# An antibody Fv against a putative signal transducing protein

A phenylalanine in a target loop, nestled among side chains from both antibody chains, marked this site on a putative signal transducing protein from Alphaproteobacteria. All structures and binding changes described here were predicted by computation, not observed.

Target: MKEVLRTNDPVRLSYAQSLLNDAGIEGVVLDEGMSTLYGGGLPFIKRRLMVVDEDEAEALRLLAEALPEEE

Starting Fv: VH: DVQLQESGPGLVKPSQSLSLTCSVTGYSITSGSYFSWIRQFPGNKLEWMGYIKYNGSTEFNPSLKSRFSITRDTSKNQFFLKLNSVTTEDTATYYCTRASQRYDVMAFWGQGTSVTVSS VL: DIQLTQTTSSLSASLGDRVTISCRASQDIGDELNWYQQKPDGTVKLLIYYASNLQSGVPSRFTASGSGRDYSLAISNLEQEDIATYFCQQDFTLPFTFGGGTKLEIK

In silico complex, binder last:
Amino acid sequence: MKEVLRTNDPVRLSYAQSLLNDAGIEGVVLDEGMSTLYGGGLPFIKRRLMVVDEDEAEALRLLAEALPEEE
Amino acid sequence: DVQLQESGPGLVKPSQSLSLTCSVTGYSITSGSYFSWIRQFPGNKLEWMGYIKYNGSTEFNPSLKSRFSITRDTSKNQFFLKLNSVTTEDTATYYCTRASQRYDVMAFWGQGTSVTVSS
Amino acid sequence: DIQLTQTTSSLSASLGDRVTISCRASQDIGDELNWYQQKPDGTVKLLIYYASNLQSGVPSRFTASGSGRDYSLAISNLEQEDIATYFCQQDFTLPFTFGGGTKLEIK
């Protein structure tokens, strides 16, 4: 499995999953969250959107077009 | 085409409030991601002061306690810092940043603006 | 808060050298470690995100690795433009924190 998106934003994650699903790509969400710590820092939990290796290139291309960093 | 630009006074007197503006072009501050204020002290130490997310929610560094706030004006595509009761220890270069929307890391930085707190 | 320690505060090297800059976290932060370059004019640029991923537009002579608590940034074939201060930064927990920086000079 290959990571194609990592975000703390649940709306962006849902949008990315829908985009991949519409293209016939199955995305699996992984959560690497740490337990919440009293008196420690707040976790900055990011979820990782994963695809099978064969789908990585197409998934990255679709997400780069849909989630541009500049424009 | 994404640009962040800090602006505000370069000199503030002790006990007054520091107010800075970050003007964002090429990306809407409501489209997603988070936007941070970072400061760099003399001697190069960097401190994350806090962020405001696309939906308006904020988180602040506990080291600033209740002195610090971030607000925004979505119609001008700007976000602001306010730091109350400044001392000479608040003398720093202040940067604003935007996170990448695909990996949520602070990828886009303004050029920074120098602020001196001096009587 | 998570402390990041860059034990080497200053580094001097020659053009064409390879250098390695280290960062150690006060706890396990997985791969949630990023590297920034700050040029002498104050300009800050993301180099590496999530321990080892090269940011778009960054030359391939920049590489990075690490996990858990120990991370490194390597710069091969040093060029004059690499004169800068290099910072590690974690976003595993709030507040986000930075290392103290490693200033690279080229002789």
């Amino acid at each position: 499995m290959k990571e194609v998106l990592r975000t703390n934003d649940p709306v962006r994650l849902s949008y990315a999953q829908s985009l991949l699903n519409d293209a016939g790509i199955e995305g699996v969400v992984l959560d690497e969250g740490m337990s919440t710590l009293y008196g420690g820092g707040l976790p900055f939990i990011k979820r990782r959107l994963m695809v099978v290796d064969e789908d990585e290139a197409e998934a990255l291309r679709l997400l780069a077009e849909a989630l541009p960093e500049e424009e | 085409d994404v640009q962040l630009q800090e602006s505000g006074p370069g000199l503030v007197k002790p006990s007054q409030s520091l107010s800075l503006t970050c003007s964002v072009t090429g990306y809407s501050i409501t489209s997603g991601s988070y936007f941070s204020w970072i400061r760099q002290f003399p001697g190069n130490k960097l401190e994350w002061m806090g962020y405001i997310k696309y939906n308006g929610s904020t988180e602040f560094n506990p080291s600033l306690k209740s002195r610090f706030s971030i607000t925004r004006d979505t119609s001008k595509n700007q976000f602001f810092l306010k730091l109350n009761s400044v001392t000479t220890e608040d003398t720093a270069t202040y940067y604003c940043t935007r996170a990448s929307q695909r990996y949520d890391v602070m990828a886009f930085w303004g050029q920074g603006t120098s602020v001196t707190v001096s009587s | 808060d998570i402390q990041l320690t860059q034990t080497t505060s200053s580094l001097s090297a020659s053009l064409g050298d390879r250098v390695t800059i280290s960062c150690r976290a006060s706890q396990d932060i997985g791969d949630e470690l990023n590297w920034y370059q700050q040029k002498p004019d104050g300009t800050v640029k993301l180099l590496i995100y999530y321990a080892s991923n090269l940011q778009s537009g960054v030359p391939s002579r920049f590489t990075a690795s690490g996990s858990g608590r120990d991370y490194s940034l390597a710069i091969s074939n040093l060029e004059q433009e690499d004169i800068a201060t290099y910072f590690c930064q974690q976003d595993f927990t709030l507040p986000f924190t930075f290392g103290g920086g490693t200033k690279l000079e080229i002789k």

Numbering runs sequentially along each chain. Binder residues are labelled VH or VL; unlabelled residues belong to the target.

## The acidic tail and its neighbours

Candidate 1 combined VH R98Y and VL F92L. The arginine had formed a salt bridge with Glu69, and the phenylalanine a backbone hydrogen bond with Phe44. The predicted effect was much weaker binding. VL Leu92 kept its bond and reached Tyr38, but VH Tyr98 only grazed Glu69, suggesting that the lost charge pair mattered.

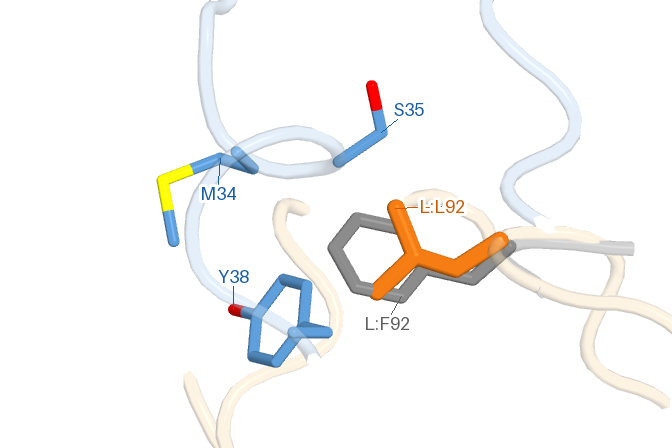
VL F92L is shown near Met34, Ser35 and Tyr38, with the old side chain gray, the new orange and target residues blue. Only one of the repeated predictions is pictured each time, with dashes for its possible hydrogen bonds; the text follows the consensus of the predictions, so the two can differ.

Candidate 2 carried VH Q101L, VH A107E and VL Y50F. The glutamine had contacted Arg12 and Leu67 through Glu69, the alanine nothing steadily, and the tyrosine Arg6 and Lys46. With these changes the Fv was expected to bind better, and it became the template, the design that later changes built on. VH Leu101 kept the backbone bonds to Arg12 and Glu69 and added packing against Glu69. VL Phe50 rested on Arg6. Better packing may have outweighed placing VH Glu107 near the like-charged Glu69.

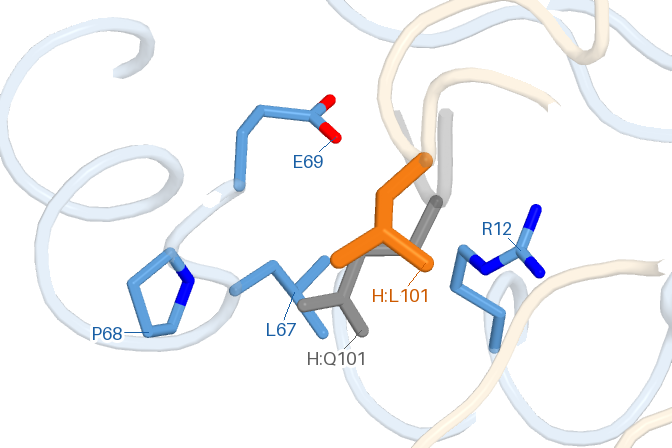
VH Q101L is shown with Arg12, Leu67, Pro68 and Glu69.

Candidate 3 paired VH G26H with VL I29N. The glycine had bonded backbone to backbone with Glu71; the isoleucine had no lasting contact. Tighter binding was computed, and both changes entered the template. Contacts at those positions stayed the same, leaving the gain largely unexplained, although VL Asp31 recovered a salt bridge to Arg6.

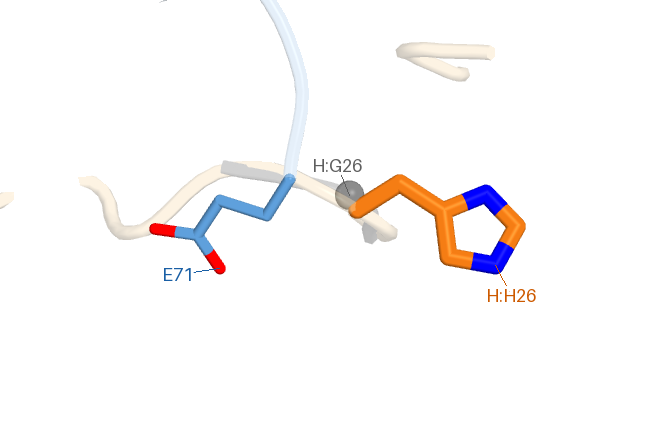
VH G26H is shown with Glu71.

## Around Arg12 and Lys46

Candidate 4 introduced VH G32V and VH L101P. The glycine had skimmed Arg12, while the leucine held Arg12, Leu67 and Glu69. In the prediction it fell far short of the template. VH Val32 still skimmed Arg12, but VH Pro101 touched only Pro68. Proline lacks an amide hydrogen and constrains the backbone, which probably cost this position its hydrogen bonds.

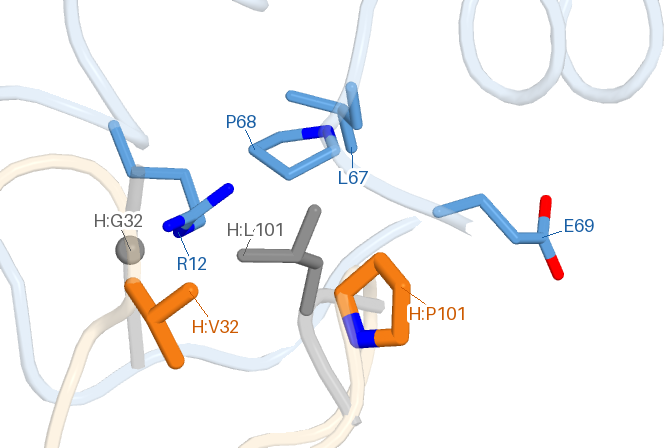
VH L101P and G32V are shown with Arg12 and Leu67 through Glu69.

Candidate 5 made VH Y34D, VH L101F and VL F92W, replacing two partners of Phe44 and the leucine against Arg12 and Leu67. Its modelled effect on binding was strongly unfavorable. VH Asp34 paired with Arg12, VH Phe101 spread toward Ala64, and VL Trp92 met Met34. The Fv shifted and lost contacts with Glu70 and Glu71, perhaps to accommodate the larger rings.

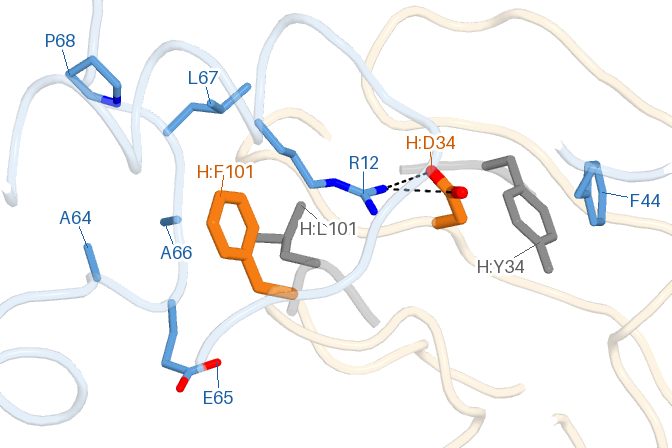
VH L101F and Y34D are shown with Arg12, Phe44 and Ala64 through Pro68.

Candidate 6 combined VH Y103Q, VH F108K and VL E32Q. The tyrosine's backbone had bonded to Lys46, the phenylalanine had brushed Glu69, and the glutamate had paired with Arg6 and Lys46. Predicted binding was about the same, and the template stayed. VH Gln103 kept the backbone bond, and VH Lys108 made no steady contact. VL Gln32 hydrogen-bonded to the Phe44 and Lys46 backbones, possibly offsetting the lost salt bridges.

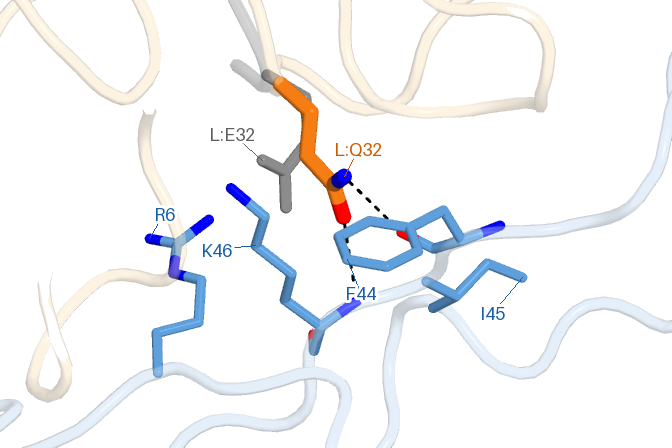
VL E32Q is shown with Arg6, Phe44, Ile45 and Lys46.

Candidate 7 carried VH G32D, E59L and L101F. The glycine and glutamate had lightly touched Arg12 and Leu42, respectively; the leucine had bonded to Arg12 and Glu69. This Fv was expected to bind far worse. VH Asp32 paired with Arg12 but approached the acidic Asp9, and VH Leu59 remained peripheral. VH Phe101 let go of Glu69, so a loosened tail was a plausible cause.

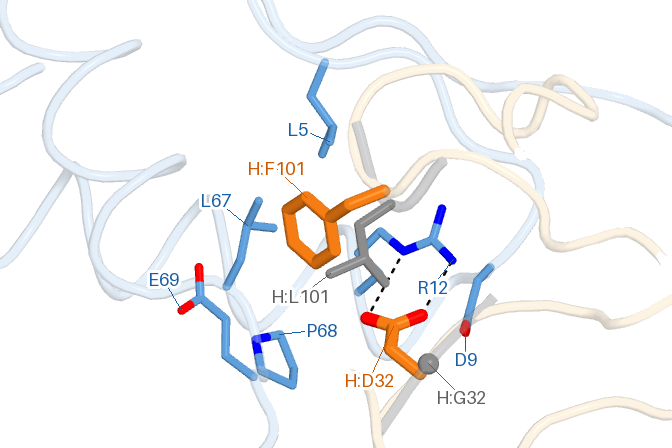
VH L101F and G32D are shown with Asp9, Arg12, Leu67 and Glu69.

Candidate 8 joined VH L101P, at the contact with Arg12, Leu67 and Glu69, to VL T93D, where threonine had rested on Gly41. Much weaker binding was computed. VL Asp93 merely brushed Phe44. VH Pro101 packed against Glu69 without either backbone bond, again suggesting that proline suited this loop poorly.

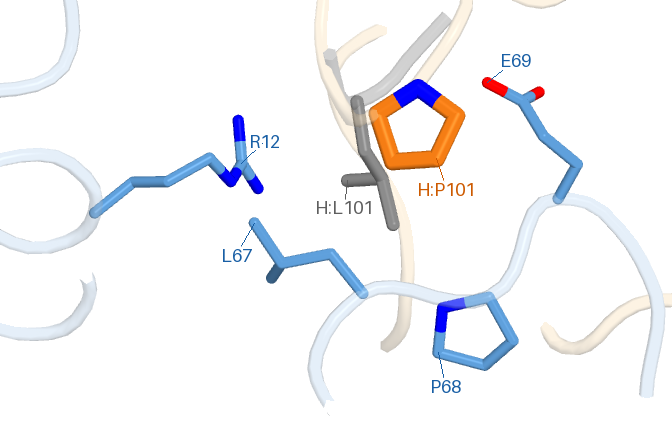
VH L101P is shown with Arg12 and Leu67 through Glu69.

## The strand around Arg6 and Thr7

Candidate 9 made VH Y27K and D104Y. The tyrosine had lain against Glu69; the aspartate had hydrogen-bonded to Thr7, Asn8 and Lys46 and paired with Arg12. It was predicted to underperform the template by a wide margin. No reliable pose emerged, though a bulky neutral ring seemed unlikely to sustain the aspartate's polar network.

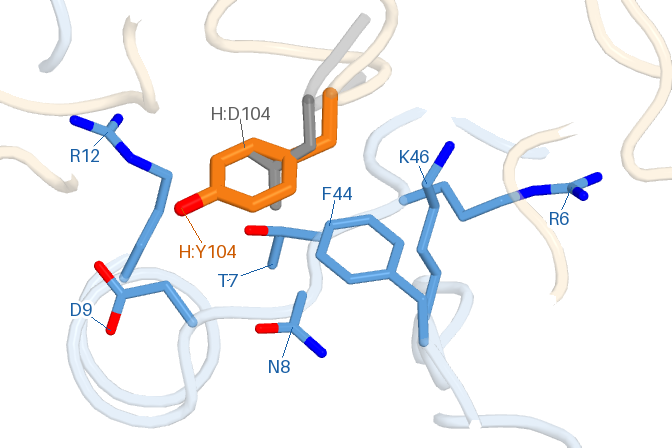
VH D104Y is shown with Thr7, Asn8, Arg12 and Lys46.

Candidate 10 combined VH Y103S and D104E, changing the same aspartate and its neighbour, whose backbone also bonded to Lys46. The computed effect on binding was strongly unfavorable, again without a dependable pose. Since glutamate kept the charge, side-chain length may have mattered, although the serine could also have contributed.

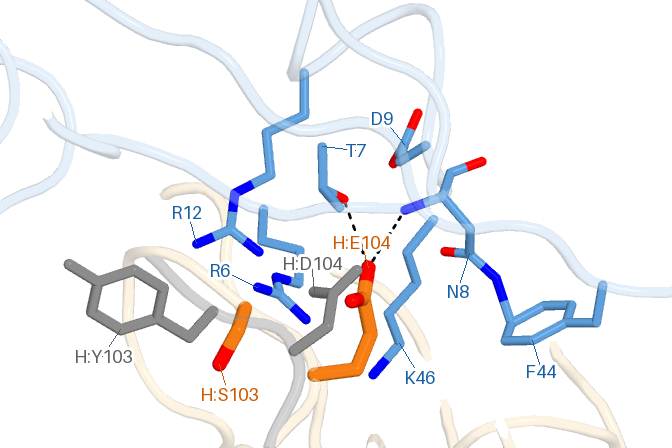
VH D104E and Y103S are shown with Arg6, Thr7, Arg12 and Lys46.

Candidate 11 carried VH A99L, VH Y103F and VL F92G. The alanine had lacked a steady contact, while the tyrosine and phenylalanine had made backbone bonds to Lys46 and Phe44, respectively. The predicted effect was stronger binding, and this became the template. Both bonds survived, VH Phe103 packed against Leu5 and Arg6, and VH Leu99 just reached Phe44. The added nonpolar contact may have helped, but no change was tested alone.

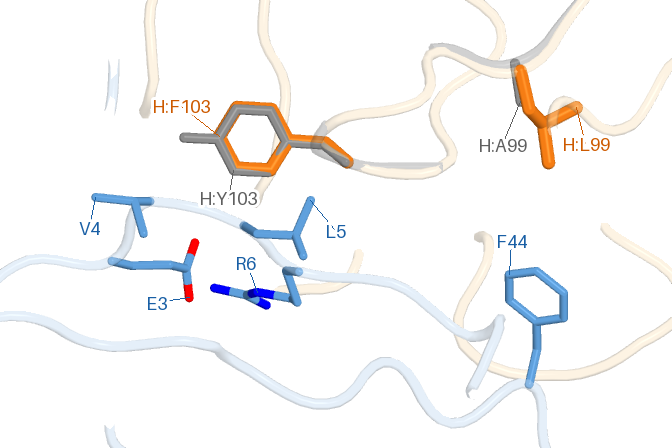
VH Y103F and A99L are shown with Glu3 through Arg6 and Phe44.

## CDR-H1 and CDR-H3

Candidate 12 paired VH G32D with VH L99Q. The glycine's backbone had bonded to Arg12, and the leucine had skimmed Phe44. The Fv was expected to bind far worse. VH Asp32 kept the bond, VH Gln99 grazed Phe44 and Glu69, and VH Asp104 lost its packing against Phe44. These small differences did not explain so large a drop.

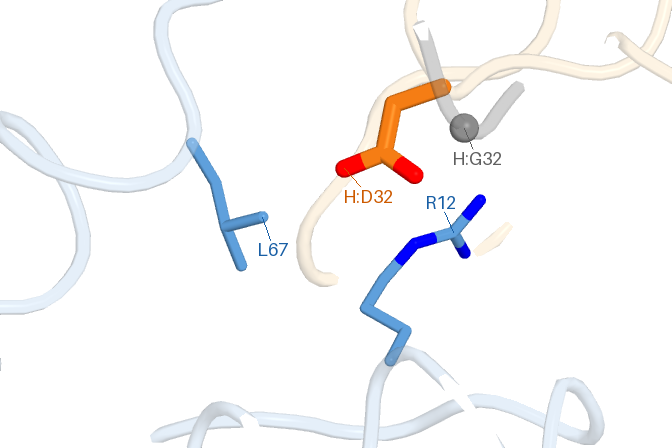
VH G32D is shown with Arg12 and Leu67.

Candidate 13 made VH H26G, VH L101F and VL E32D. The histidine had bonded to Glu71, the leucine had packed against Arg12, Leu67 and Glu69, and the glutamate had paired with Arg6. Computed binding was much weaker. VH Gly26 and VL Asp32 lost steady contact, the shorter acid presumably falling short of Arg6. VH Phe101 kept its backbone bonds but no longer packed against Glu69.

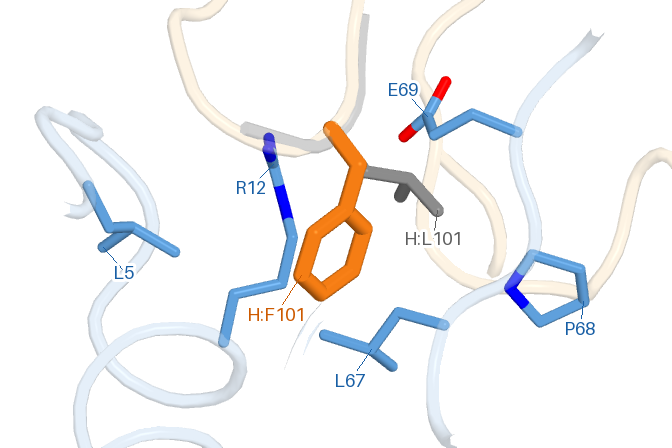
VH L101F is shown with Leu5, Arg12, Leu67 and Glu69.

Candidate 14 combined VH L101F and R102T. Both old residues had bonded to Glu69, and the arginine had also engaged Val4, Leu5 and Arg6. In the model it greatly underperformed the template. VH Thr102 kept the Arg6 backbone bond, but the pose shifted and both new residues met Leu63. Lost contacts along Glu69 to Glu71 probably contributed.

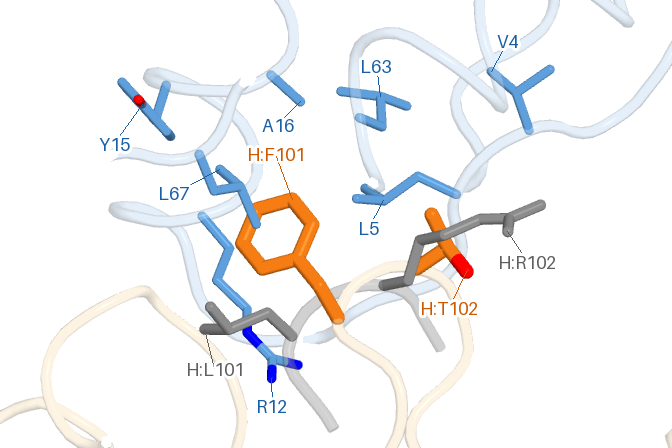
VH L101F and R102T are shown with Val4, Leu5, Arg12, Leu63 and Leu67.

Candidate 15 carried VH Y27E, VH S100A and VL D91E. The tyrosine had lain against Glu69 and Glu71, the serine had brushed Arg12 and Glu69, and the aspartate had paired with Lys46. The predicted effect on binding was strongly unfavorable. With no trustworthy pose, repulsion between VH Glu27 and the acidic tail remained only a possibility.

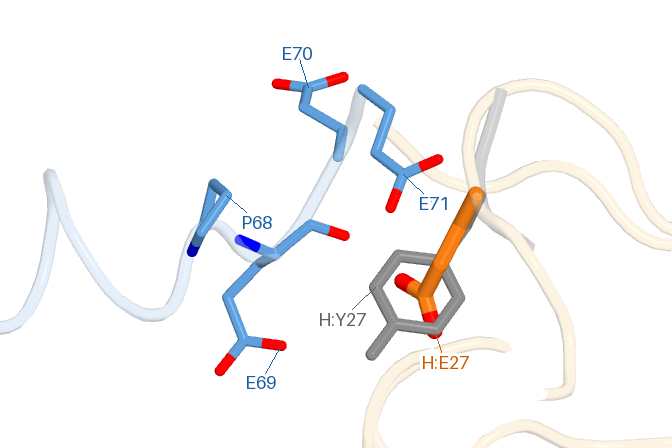
VH Y27E is overlaid on the template's pose beside Pro68 through Glu71.

Candidate 16 made VH Y34L and R98K. The tyrosine had contacted Asn8, Asp9 and Phe44; the arginine had held Glu69 by both side chain and backbone. Binding was predicted to weaken. VH Leu34 retained only the Phe44 packing and VH Lys98 only the salt bridge, suggesting that the hydroxyl and guanidinium groups had supplied useful hydrogen bonds.

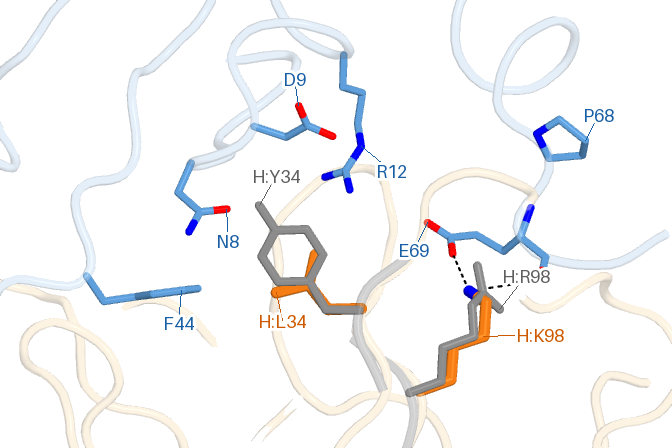
VH Y34L and R98K are shown with Asn8, Asp9, Phe44 and Glu69.

## The whole interface

Candidate 11 was the best design, predicted to bind far better than the starting Fv. It carried VH G26H, A99L, Q101L, Y103F and A107E, with VL I29N, Y50F and F92G.

Final Fv: VH: DVQLQESGPGLVKPSQSLSLTCSVTHYSITSGSYFSWIRQFPGNKLEWMGYIKYNGSTEFNPSLKSRFSITRDTSKNQFFLKLNSVTTEDTATYYCTRLSLRFDVMEFWGQGTSVTVSS VL: DIQLTQTTSSLSASLGDRVTISCRASQDNGDELNWYQQKPDGTVKLLIYFASNLQSGVPSRFTASGSGRDYSLAISNLEQEDIATYFCQQDGTLPFTFGGGTKLEIK

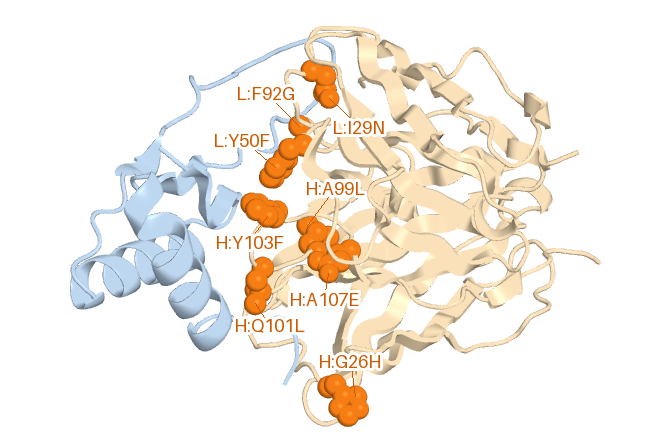
The final complex is shown with the target pale blue, the binder pale orange and changed side chains as orange spheres.

The predictions favored an interface centred on CDR-H3: leucine at VH 101 against Arg12, Leu67 and Glu69, arginine at VH 102 and a nonpolar ring at VH 103 along the strand, and a short acid at VH 104. VH Arg98 and VH Tyr27 held the acidic tail, while acids at VL 31, 32 and 91 met Arg6 and Lys46. Phe44 sat among aromatic and aliphatic side chains at VH 34, VH 51, VL 94 and VL 96, and glycine sufficed for the backbone bond at VL 92.

Although changes always came in groups, the predictions disfavored designs with proline or phenylalanine at VH 101, valine or aspartate at VH 32, a charge at VH 27, or replacements for VH Tyr34, VH Arg98 or VH Asp104.